Client: A tryptophan sits on a helix at this site, with tyrosines and a serine-bearing loop nearby. The target is the Ltp-like HTH region domain-containing protein, a putative host cell surface-exposed lipoprotein from an unclassified Streptococcus, and the binder is an antibody Fv.

The target sequence, possibly a single domain, is: MLIFEGFNSDTAQYAINHLQADYKANALAKARDYRKYSNLSKTQIYDWLTSPSIDKFTKEEANYAIQHLGD

The starting design is: VH: EVQLQESGPSLVKPSQTLSLTCSVTGVSVTRLGLNWIRKFPGNKFEYMGYISDSGDADYNPSLKSRISFTRDTSKNQFYLKLNSVTTEDTATYYCAIFFLGIWGAGTTVTVSS VL: DVVMTQSPVSLPVSLGDQASISCRSSQSLLDSNGNTWLHWFLQKPGQSPKLLIYKVSNRFSGVPDRFSGSGSGTDFTFKISRVEAEDLGVYFCFQETHWPPTFGGGTKLEIK

Modelled complex:
């Protein structure tokens, strides 16, 4: 949590927003790699992105990735 | 096509450090993460940990004090180091990419005096 | 760690028989998103493990439909509807819902 321990609320929210955008971009990049190197469907790619032990992307990040994966 | 091949010493003495290499072809190591797994005599597998496409590593807590993962993006290789080995570390070591269904052939390491 | 218990340890069959393998986990493999991360691998003699079934019941690419998986919570089953010679080997269940991921002890499918 960035809001305690020496950050004001505006600075902490800015840092949080940038981290959230980075994670969505990372999920999309990962989804593109899955499509490039495998025959996985969008549903299967979503599943692997949300793996709790490996990729660990959130539902929101994985949904963003699938929405922007393109075809 | 993506391929994985493990390499390293077949024999290591107790208390030494085991160093293994996973060589990757068909994809850059910066584009995918890698699982390390070992199989003990008697068909018992142990998941050792994961190194992500960004280079961040997660380790099995049972090994965390002794194990580290690194990679070399110019050589397109992942590395495993296991410190202070004992005879209980005798196993076949594999690297794997689960979503591709790809495992290396494995490399057998014996820890013996 | 989550303990994965397979039964039987050895499963002798005749070619053409149905085979059934049980895997039980020491805690539920259902994650907070409603997914169950239980997989099945086959290791044939002298070969690397091969993924057959992922997330309980999904066949991996290229896996024949005679292979199937089912179950929920802590109890899982892997079945082969008609065993062929190429199916012989050791079958492992594997969970990645909980860190660290863990394997079952294996079931050796062999000709009687």
């Amino acid at each position: 949590m960035l809001i305690f321990e020496g950050f004001n609320s505006d600075t902490a929210q800015y840092a949080i927003n940038h981290l959230q955008a980075d994670y969505k971009a990372n999920a999309l990049a990962k989804a593109r790699d899955y499509r490039k190197y495998s025959n996985l469907s969008k549903t299967q790619i979503y599943d692997w992105l949300t793996s709790p032990s490996i990729d660990k992307f959130t539902k929101e990040e994985a949904n963003y990735a699938i929405q922007h994966l393109g075809d | 096509e993506v391929q994985l091949q493990e390499s390293g010493p077949s024999l290591v003495k107790p208390s030494q450090t085991l160093s293994l290499t996973c060589s990757v072809t068909g994809v850059s190591v910066t584009r995918l993460g890698l699982n390390w797994i070992r199989k003990f005599p008697g068909n018992k597998f142990e998941y050792m940990g994961y190194i992500s496409d960004s280079g961040d590593a997660d380790y099995n807590p049972s090994l965390k004090s002794r194990i580290s993962f690194t990679r070399d993006t110019s050589k397109n290789q992942f590395y495993l180091k296991l410190n202070s080995v004992t005879t209980e570390d005798t196993a076949t070591y594999y690297c794997a990419i689960f979503f591709l269904g790809i495992w290396g052939a494995g490399t057998t390491v014996t820890v013996s005096s | 760690d989550v303990v994965m218990t397979q039964s039987p340890v050895s499963l002798p069959v005749s070619l053409g028989d149905q085979a059934s393998i049980s895997c039980r986990s020491s805690q539920s493999l259902l994650d907070s998103n409603g997914n169950t991360w239980l997989h099945w691998f086959l290791q044939k003699p002298g070969q690397s493990p091969k993924l057959l079934i992922y997330k309980v019941s999904n066949r991996f690419s290229g896996v024949p439909d005679r292979f199937s998986g089912s179950g929920s919570g802590t109890d899982f089953t892997f079945k082969i509807s008609r065993v062929e010679a190429e199916d012989l080997g050791v079958y492992f269940c594997f969970q990645e819902t909980h860190w660290p991921p863990t394997f079952g002890g294996g079931t050796k499918l062999e000709i009687k």

How do they meet?

Consultant: Every structure and binding effect here is a computed prediction, not a measurement. HC and LC mark the binder's heavy and light chains, each numbered sequentially; unmarked residues are the target's. That tryptophan, Trp48, lies against HC Phe98, HC Phe99 and LC Tyr54. LC Glu96 hydrogen-bonds to the loop at Ser51 and Ser53, while Lys30, Asp33, Asp47 and Lys56 form salt bridges with the binder.

Client: If HC R31S and HC L32F are made, would you call the result a stronger or weaker binder?

Consultant: Stronger, by prediction, so this candidate becomes the current lead. HC Ser31 replaces the salt bridge to Asp33 with a hydrogen bond. Where the leucine only grazes Lys30, HC Phe32 rests against Lys30, Asp33, Tyr34 and Tyr37. The ring plausibly covers this helical face better, though neither swap is isolated here.

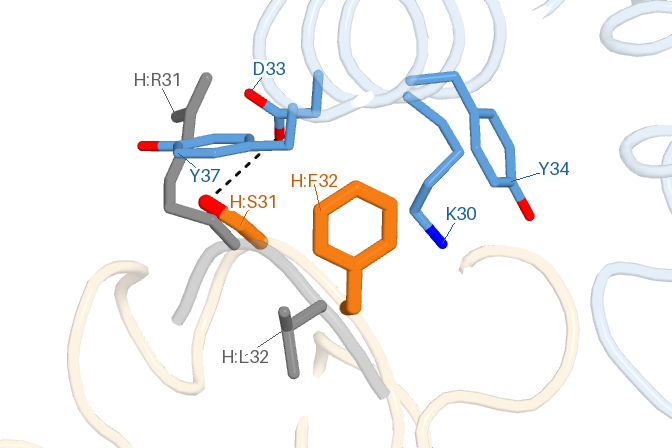
HC L32F and HC R31S, with old side chains gray and new ones orange, beside target Lys30, Asp33, Tyr34 and Tyr37 in blue. The close-ups each come from a single predicted structure, whose polar contacts are dashed; the text goes by what most predictions agree on, which may be fewer bonds.

Client: Does HC F99P give better affinity than the current lead has?

Consultant: Yes, better predicted affinity, and the swap is carried forward. Proline keeps the phenylalanine's contacts with Tyr34, Trp48 and Ile54, but gives up Ser51, Asp55 and a backbone hydrogen bond to Trp48. HC Phe98 settles against Trp48, and the LC gains hydrogen bonds to Asp47 and Ser53. A compact, rigid ring may help its neighbours seat.

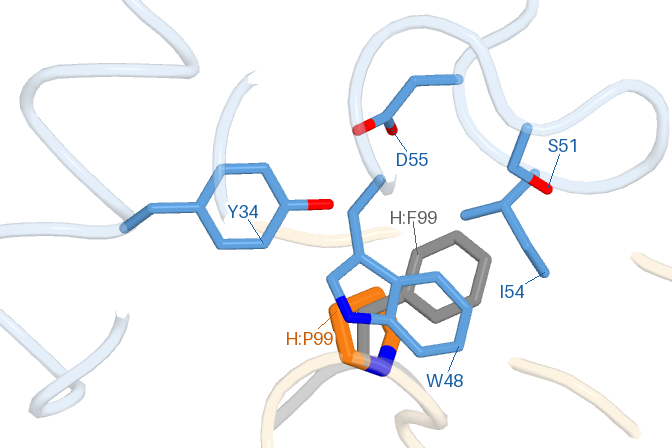
HC F99P beside target Tyr34, Trp48, Ser51, Ile54 and Asp55.

Client: Does binding get worse or better with HC S31R?

Consultant: Most likely neither, as modelled, so serine stays. Arginine restores the Asp33 salt bridge, and both residues make a backbone hydrogen bond to Lys30. This reversal suggests that HC Phe32 accounts for the earlier gain.

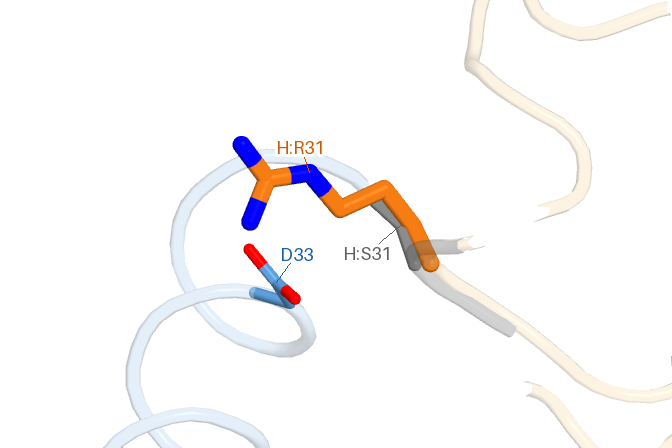
HC S31R beside target Asp33.

Client: Would HC Y50W, HC P99V and LC W99Y make a stronger or weaker binder?

Consultant: Far weaker, the prediction says, so the current lead stands. The original residues together cover Tyr34, Trp48, Ser53 and Ile54. This candidate cannot be placed reliably on the target, so contacts cannot show which swap matters.

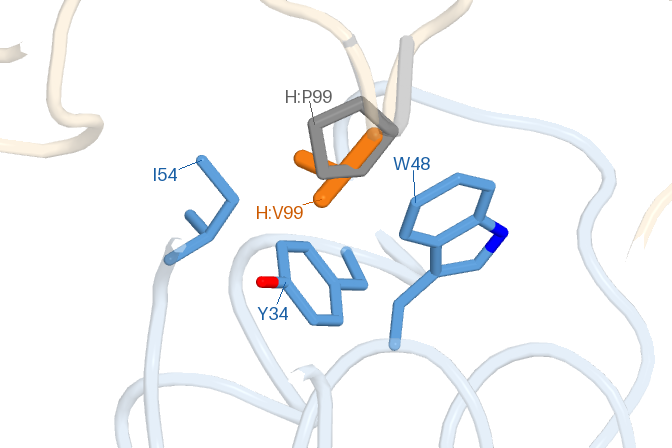
HC P99V with target Tyr34, Trp48 and Ile54.

Client: Do HC Y50V and HC F98L improve affinity over the current lead?

Consultant: No, the computed affinity is much poorer, and neither is kept. HC Tyr50 leans on Ile54, and HC Phe98 on Trp48 and Ile54, whereas their replacements hardly reach the target. LC hydrogen bonds to Asp47 and the Ser53 backbone also disappear. The smaller side chains probably leave this hydrophobic patch underfilled.

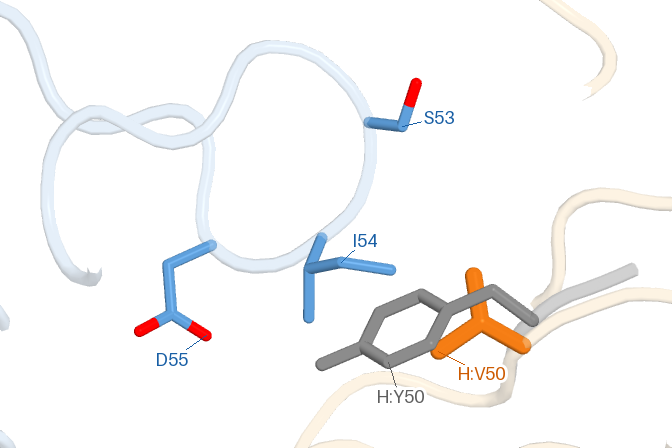
HC Y50V beside target Ser53, Ile54 and Asp55.

Client: Can you tell me whether binding gets worse or better with HC D56S, LC Y54S and LC S61Y?

Consultant: Better, by prediction, and all three enter the current lead. LC Tyr61 reaches Ser38, Asn39 and Leu40, where serine has no lasting contact. LC Ser54 surrenders the tyrosine's Asp47 hydrogen bond and most of its packing, but LC His39 now meets Trp48 and LC Arg59 makes a backbone hydrogen bond to Gln44. HC position 56 has no stable contact either way. Redistributing LC bulk may improve the fit, but the credit belongs to the group.

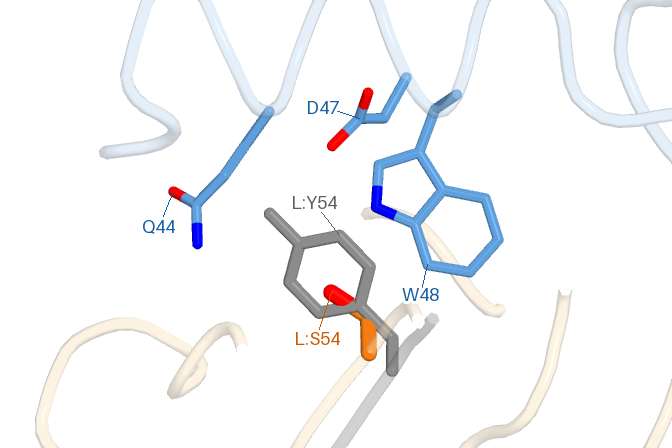
LC Y54S beside target Gln44, Asp47 and Trp48.

Client: With HC N35I, HC L100D and LC Y61Q, is the binder stronger or weaker?

Consultant: Much weaker in the model, so these are dropped. HC Ile35 gains packing against Ile54, but HC Asp100 loses the leucine's hold on Tyr37, and LC Gln61 merely brushes Asn39 and Gln44. Putting a charge beside an aromatic ring may be costly, though that swap is not isolated.

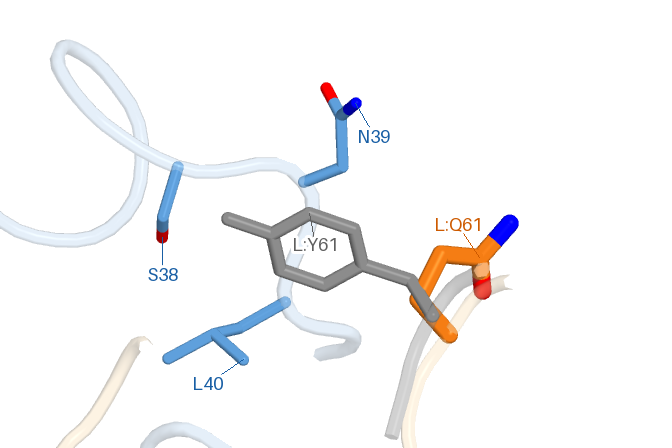
LC Y61Q beside target Ser38, Asn39 and Leu40.

Client: Do LC R59S and LC E96G give better affinity than the current lead has?

Consultant: No, far poorer predicted affinity, so the current lead stays. LC Ser59 preserves the backbone bond to Gln44. Glycine, however, loses the hydrogen bonds that LC Glu96 makes to Ser51 and Ser53, which seems the likelier cause.

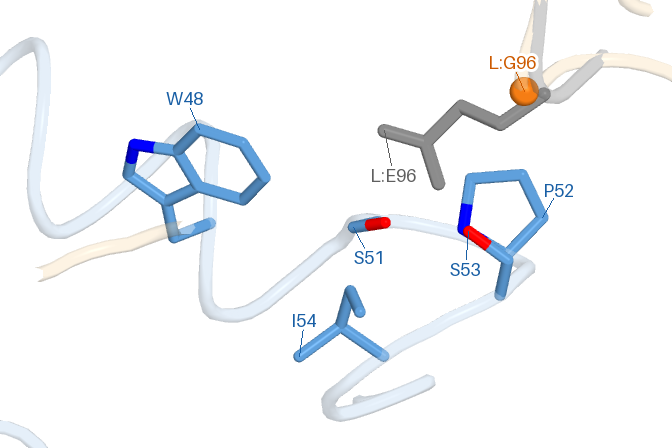
LC E96G beside target Trp48, Ser51, Pro52, Ser53 and Ile54.

Client: Is binding worse or better with HC S31W, HC P99N and LC E96D?

Consultant: Much worse is the expectation, and none is retained. HC Trp31 adds contact with Tyr37, and HC Asn99 hydrogen-bonds to Tyr34 but leaves Ile54. LC Asp96 bonds only to Ser53, and HC Phe98 loses Trp48. A polar group in the hydrophobic patch and a shorter acid could both contribute.

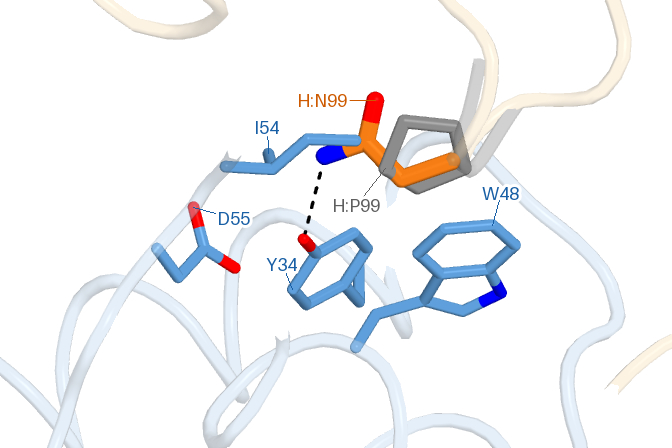
HC P99N beside target Tyr34, Trp48, Ile54 and Asp55.

Client: Would you call a candidate with HC P99F, HC L100K and LC Y61S stronger or weaker?

Consultant: Far weaker, as computed, so it is set aside. The replaced residues cover a stretch including Tyr34, Tyr37, Leu40 and Trp48. Two swaps restore starting residues and the third adds a charge, but without a trustworthy bound arrangement the cause remains open.

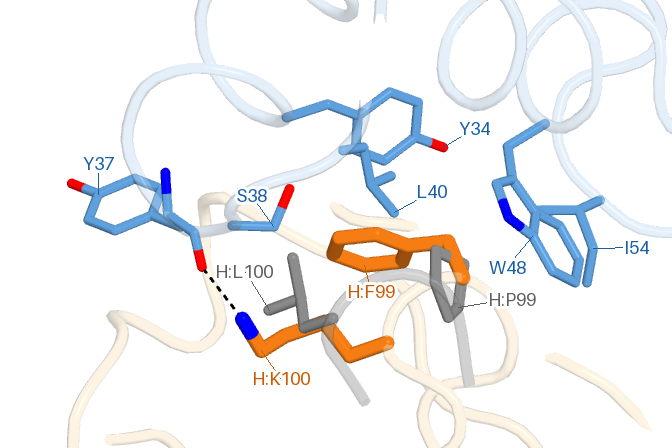
HC P99F and HC L100K with target Tyr34, Tyr37, Ser38, Leu40, Trp48 and Ile54.

Client: Does LC N33R improve on the current lead's affinity?

Consultant: No, predicted affinity is about equal, and asparagine stays. It rests against Lys59, while arginine only skims Thr50, Phe57 and Lys59. That contact appears to contribute little.

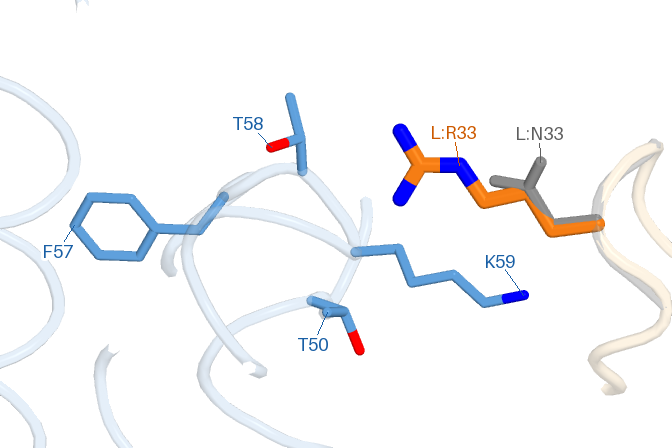
LC N33R beside target Thr50, Phe57, Thr58 and Lys59.

Client: Does LC R59Q make binding worse or better?

Consultant: Most likely neither, by prediction, so arginine remains. Both make the backbone hydrogen bond to Gln44, as serine does, suggesting that the side chain matters little.

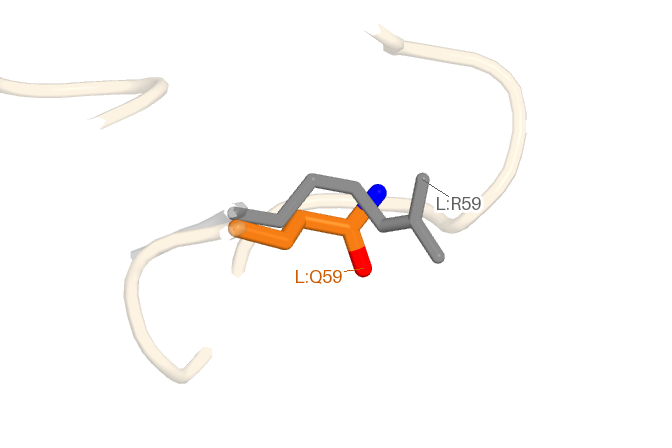
LC R59Q, with no target residue near enough to draw.

Client: If HC P99F, LC Y61H and LC E96T are combined, is the result stronger or weaker?

Consultant: Much weaker, as modelled, and the current lead holds. HC Phe99 keeps Tyr34 and Trp48 but trades Ile54 for Ser38 and Leu40, while its neighbours lose Trp48 and Tyr37. LC His61 finds no lasting contact, and LC Thr96 retains only a backbone bond to Ser53. Disturbed packing and lost hydrogen bonds may both count.

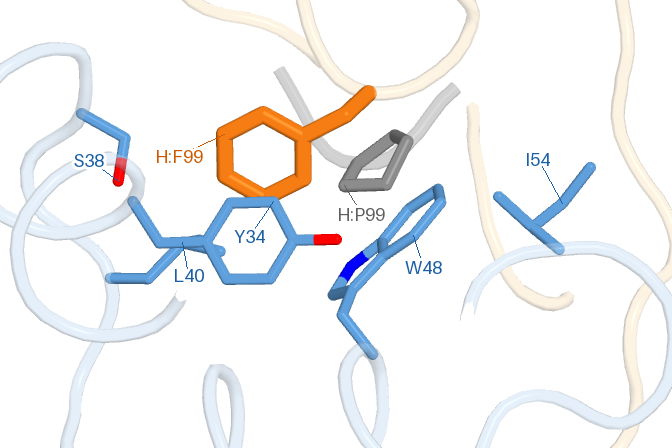
HC P99F beside target Tyr34, Ser38, Leu40, Trp48 and Ile54.

Client: Does LC Y61H alone give better affinity than the current lead has?

Consultant: No, about equal computed affinity, so tyrosine stays. Histidine lets go of Ser38 and Leu40 but keeps Asn39 and adds a hydrogen bond to it, perhaps compensating. The previous candidate's drop therefore probably involves its other swaps.

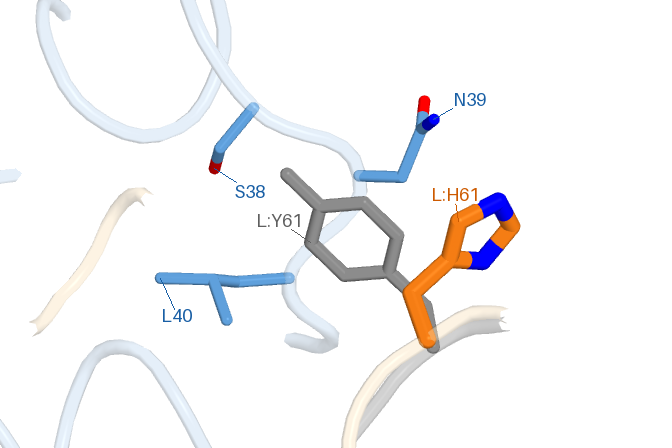
LC Y61H beside target Ser38, Asn39 and Leu40.

Client: Does binding get worse or better with HC P99T and LC E96D?

Consultant: Worse, according to the prediction, so neither is adopted. HC Thr99 keeps proline's partners and adds hydrogen bonds to Tyr34 and, through backbone, Trp48. LC Asp96 scarcely reaches Ser51, Pro52 and Ser53. The acid's shorter reach is a plausible cause, although losing proline's rigidity may matter too.

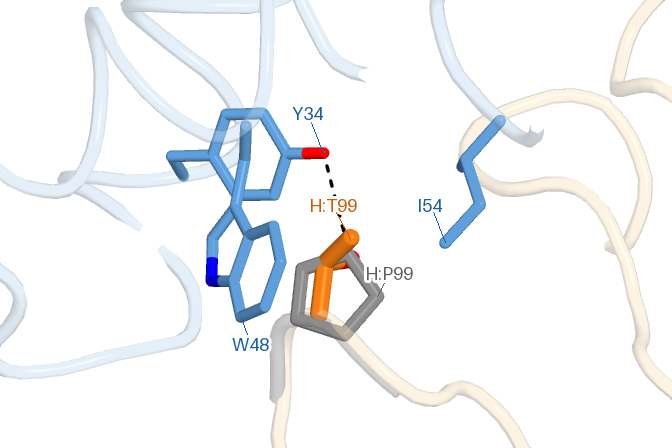
HC P99T beside target Tyr34, Trp48 and Ile54.

Client: Which design comes out best overall?

Consultant: The one carrying HC R31S, L32F, D56S and F99P with LC Y54S and S61Y. It is predicted to bind far better than the start, with a confidently modelled interface.

Its sequence is: VH: EVQLQESGPSLVKPSQTLSLTCSVTGVSVTSFGLNWIRKFPGNKFEYMGYISDSGSADYNPSLKSRISFTRDTSKNQFYLKLNSVTTEDTATYYCAIFPLGIWGAGTTVTVSS VL: DVVMTQSPVSLPVSLGDQASISCRSSQSLLDSNGNTWLHWFLQKPGQSPKLLISKVSNRFYGVPDRFSGSGSGTDFTFKISRVEAEDLGVYFCFQETHWPPTFGGGTKLEIK

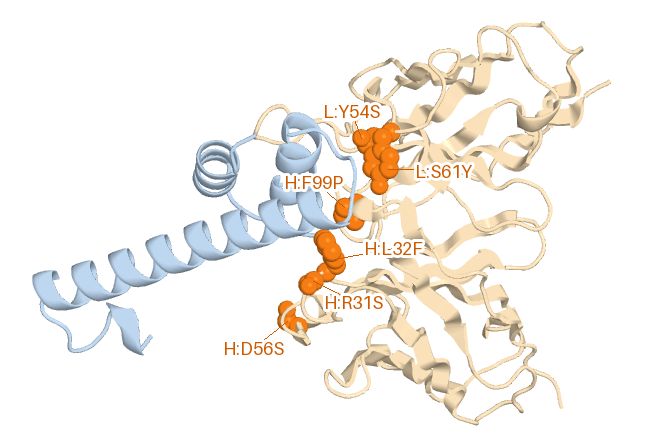
The whole final complex, with the target pale blue, the binder pale orange and side chains that differ from the start as orange spheres.

Client: What does this target want from a binder?

Consultant: The predictions favor nonpolar cover over Tyr34, Tyr37, Trp48 and Ile54, supplied by aromatic HC Phe32, HC Tyr50 and HC Phe98, compact HC Pro99, and HC Leu100. Of these, only proline's advantage comes from a lone swap. They also favor LC Glu96, an acid long enough to bond with both Ser51 and Ser53, and a tyrosine or histidine at LC position 61 against Asn39, alongside a small LC Ser54. Salt bridges to Lys30, Asp47 and Lys56 persist, though their worth is untested.

Arginine at HC position 31 or LC position 33, or glutamine at LC position 59, makes little predicted difference. Judging from combined swaps, the things to avoid are shrinking the HC aromatics over Trp48 and Ile54, replacing HC Pro99, putting a charge at HC position 100, and shortening LC Glu96.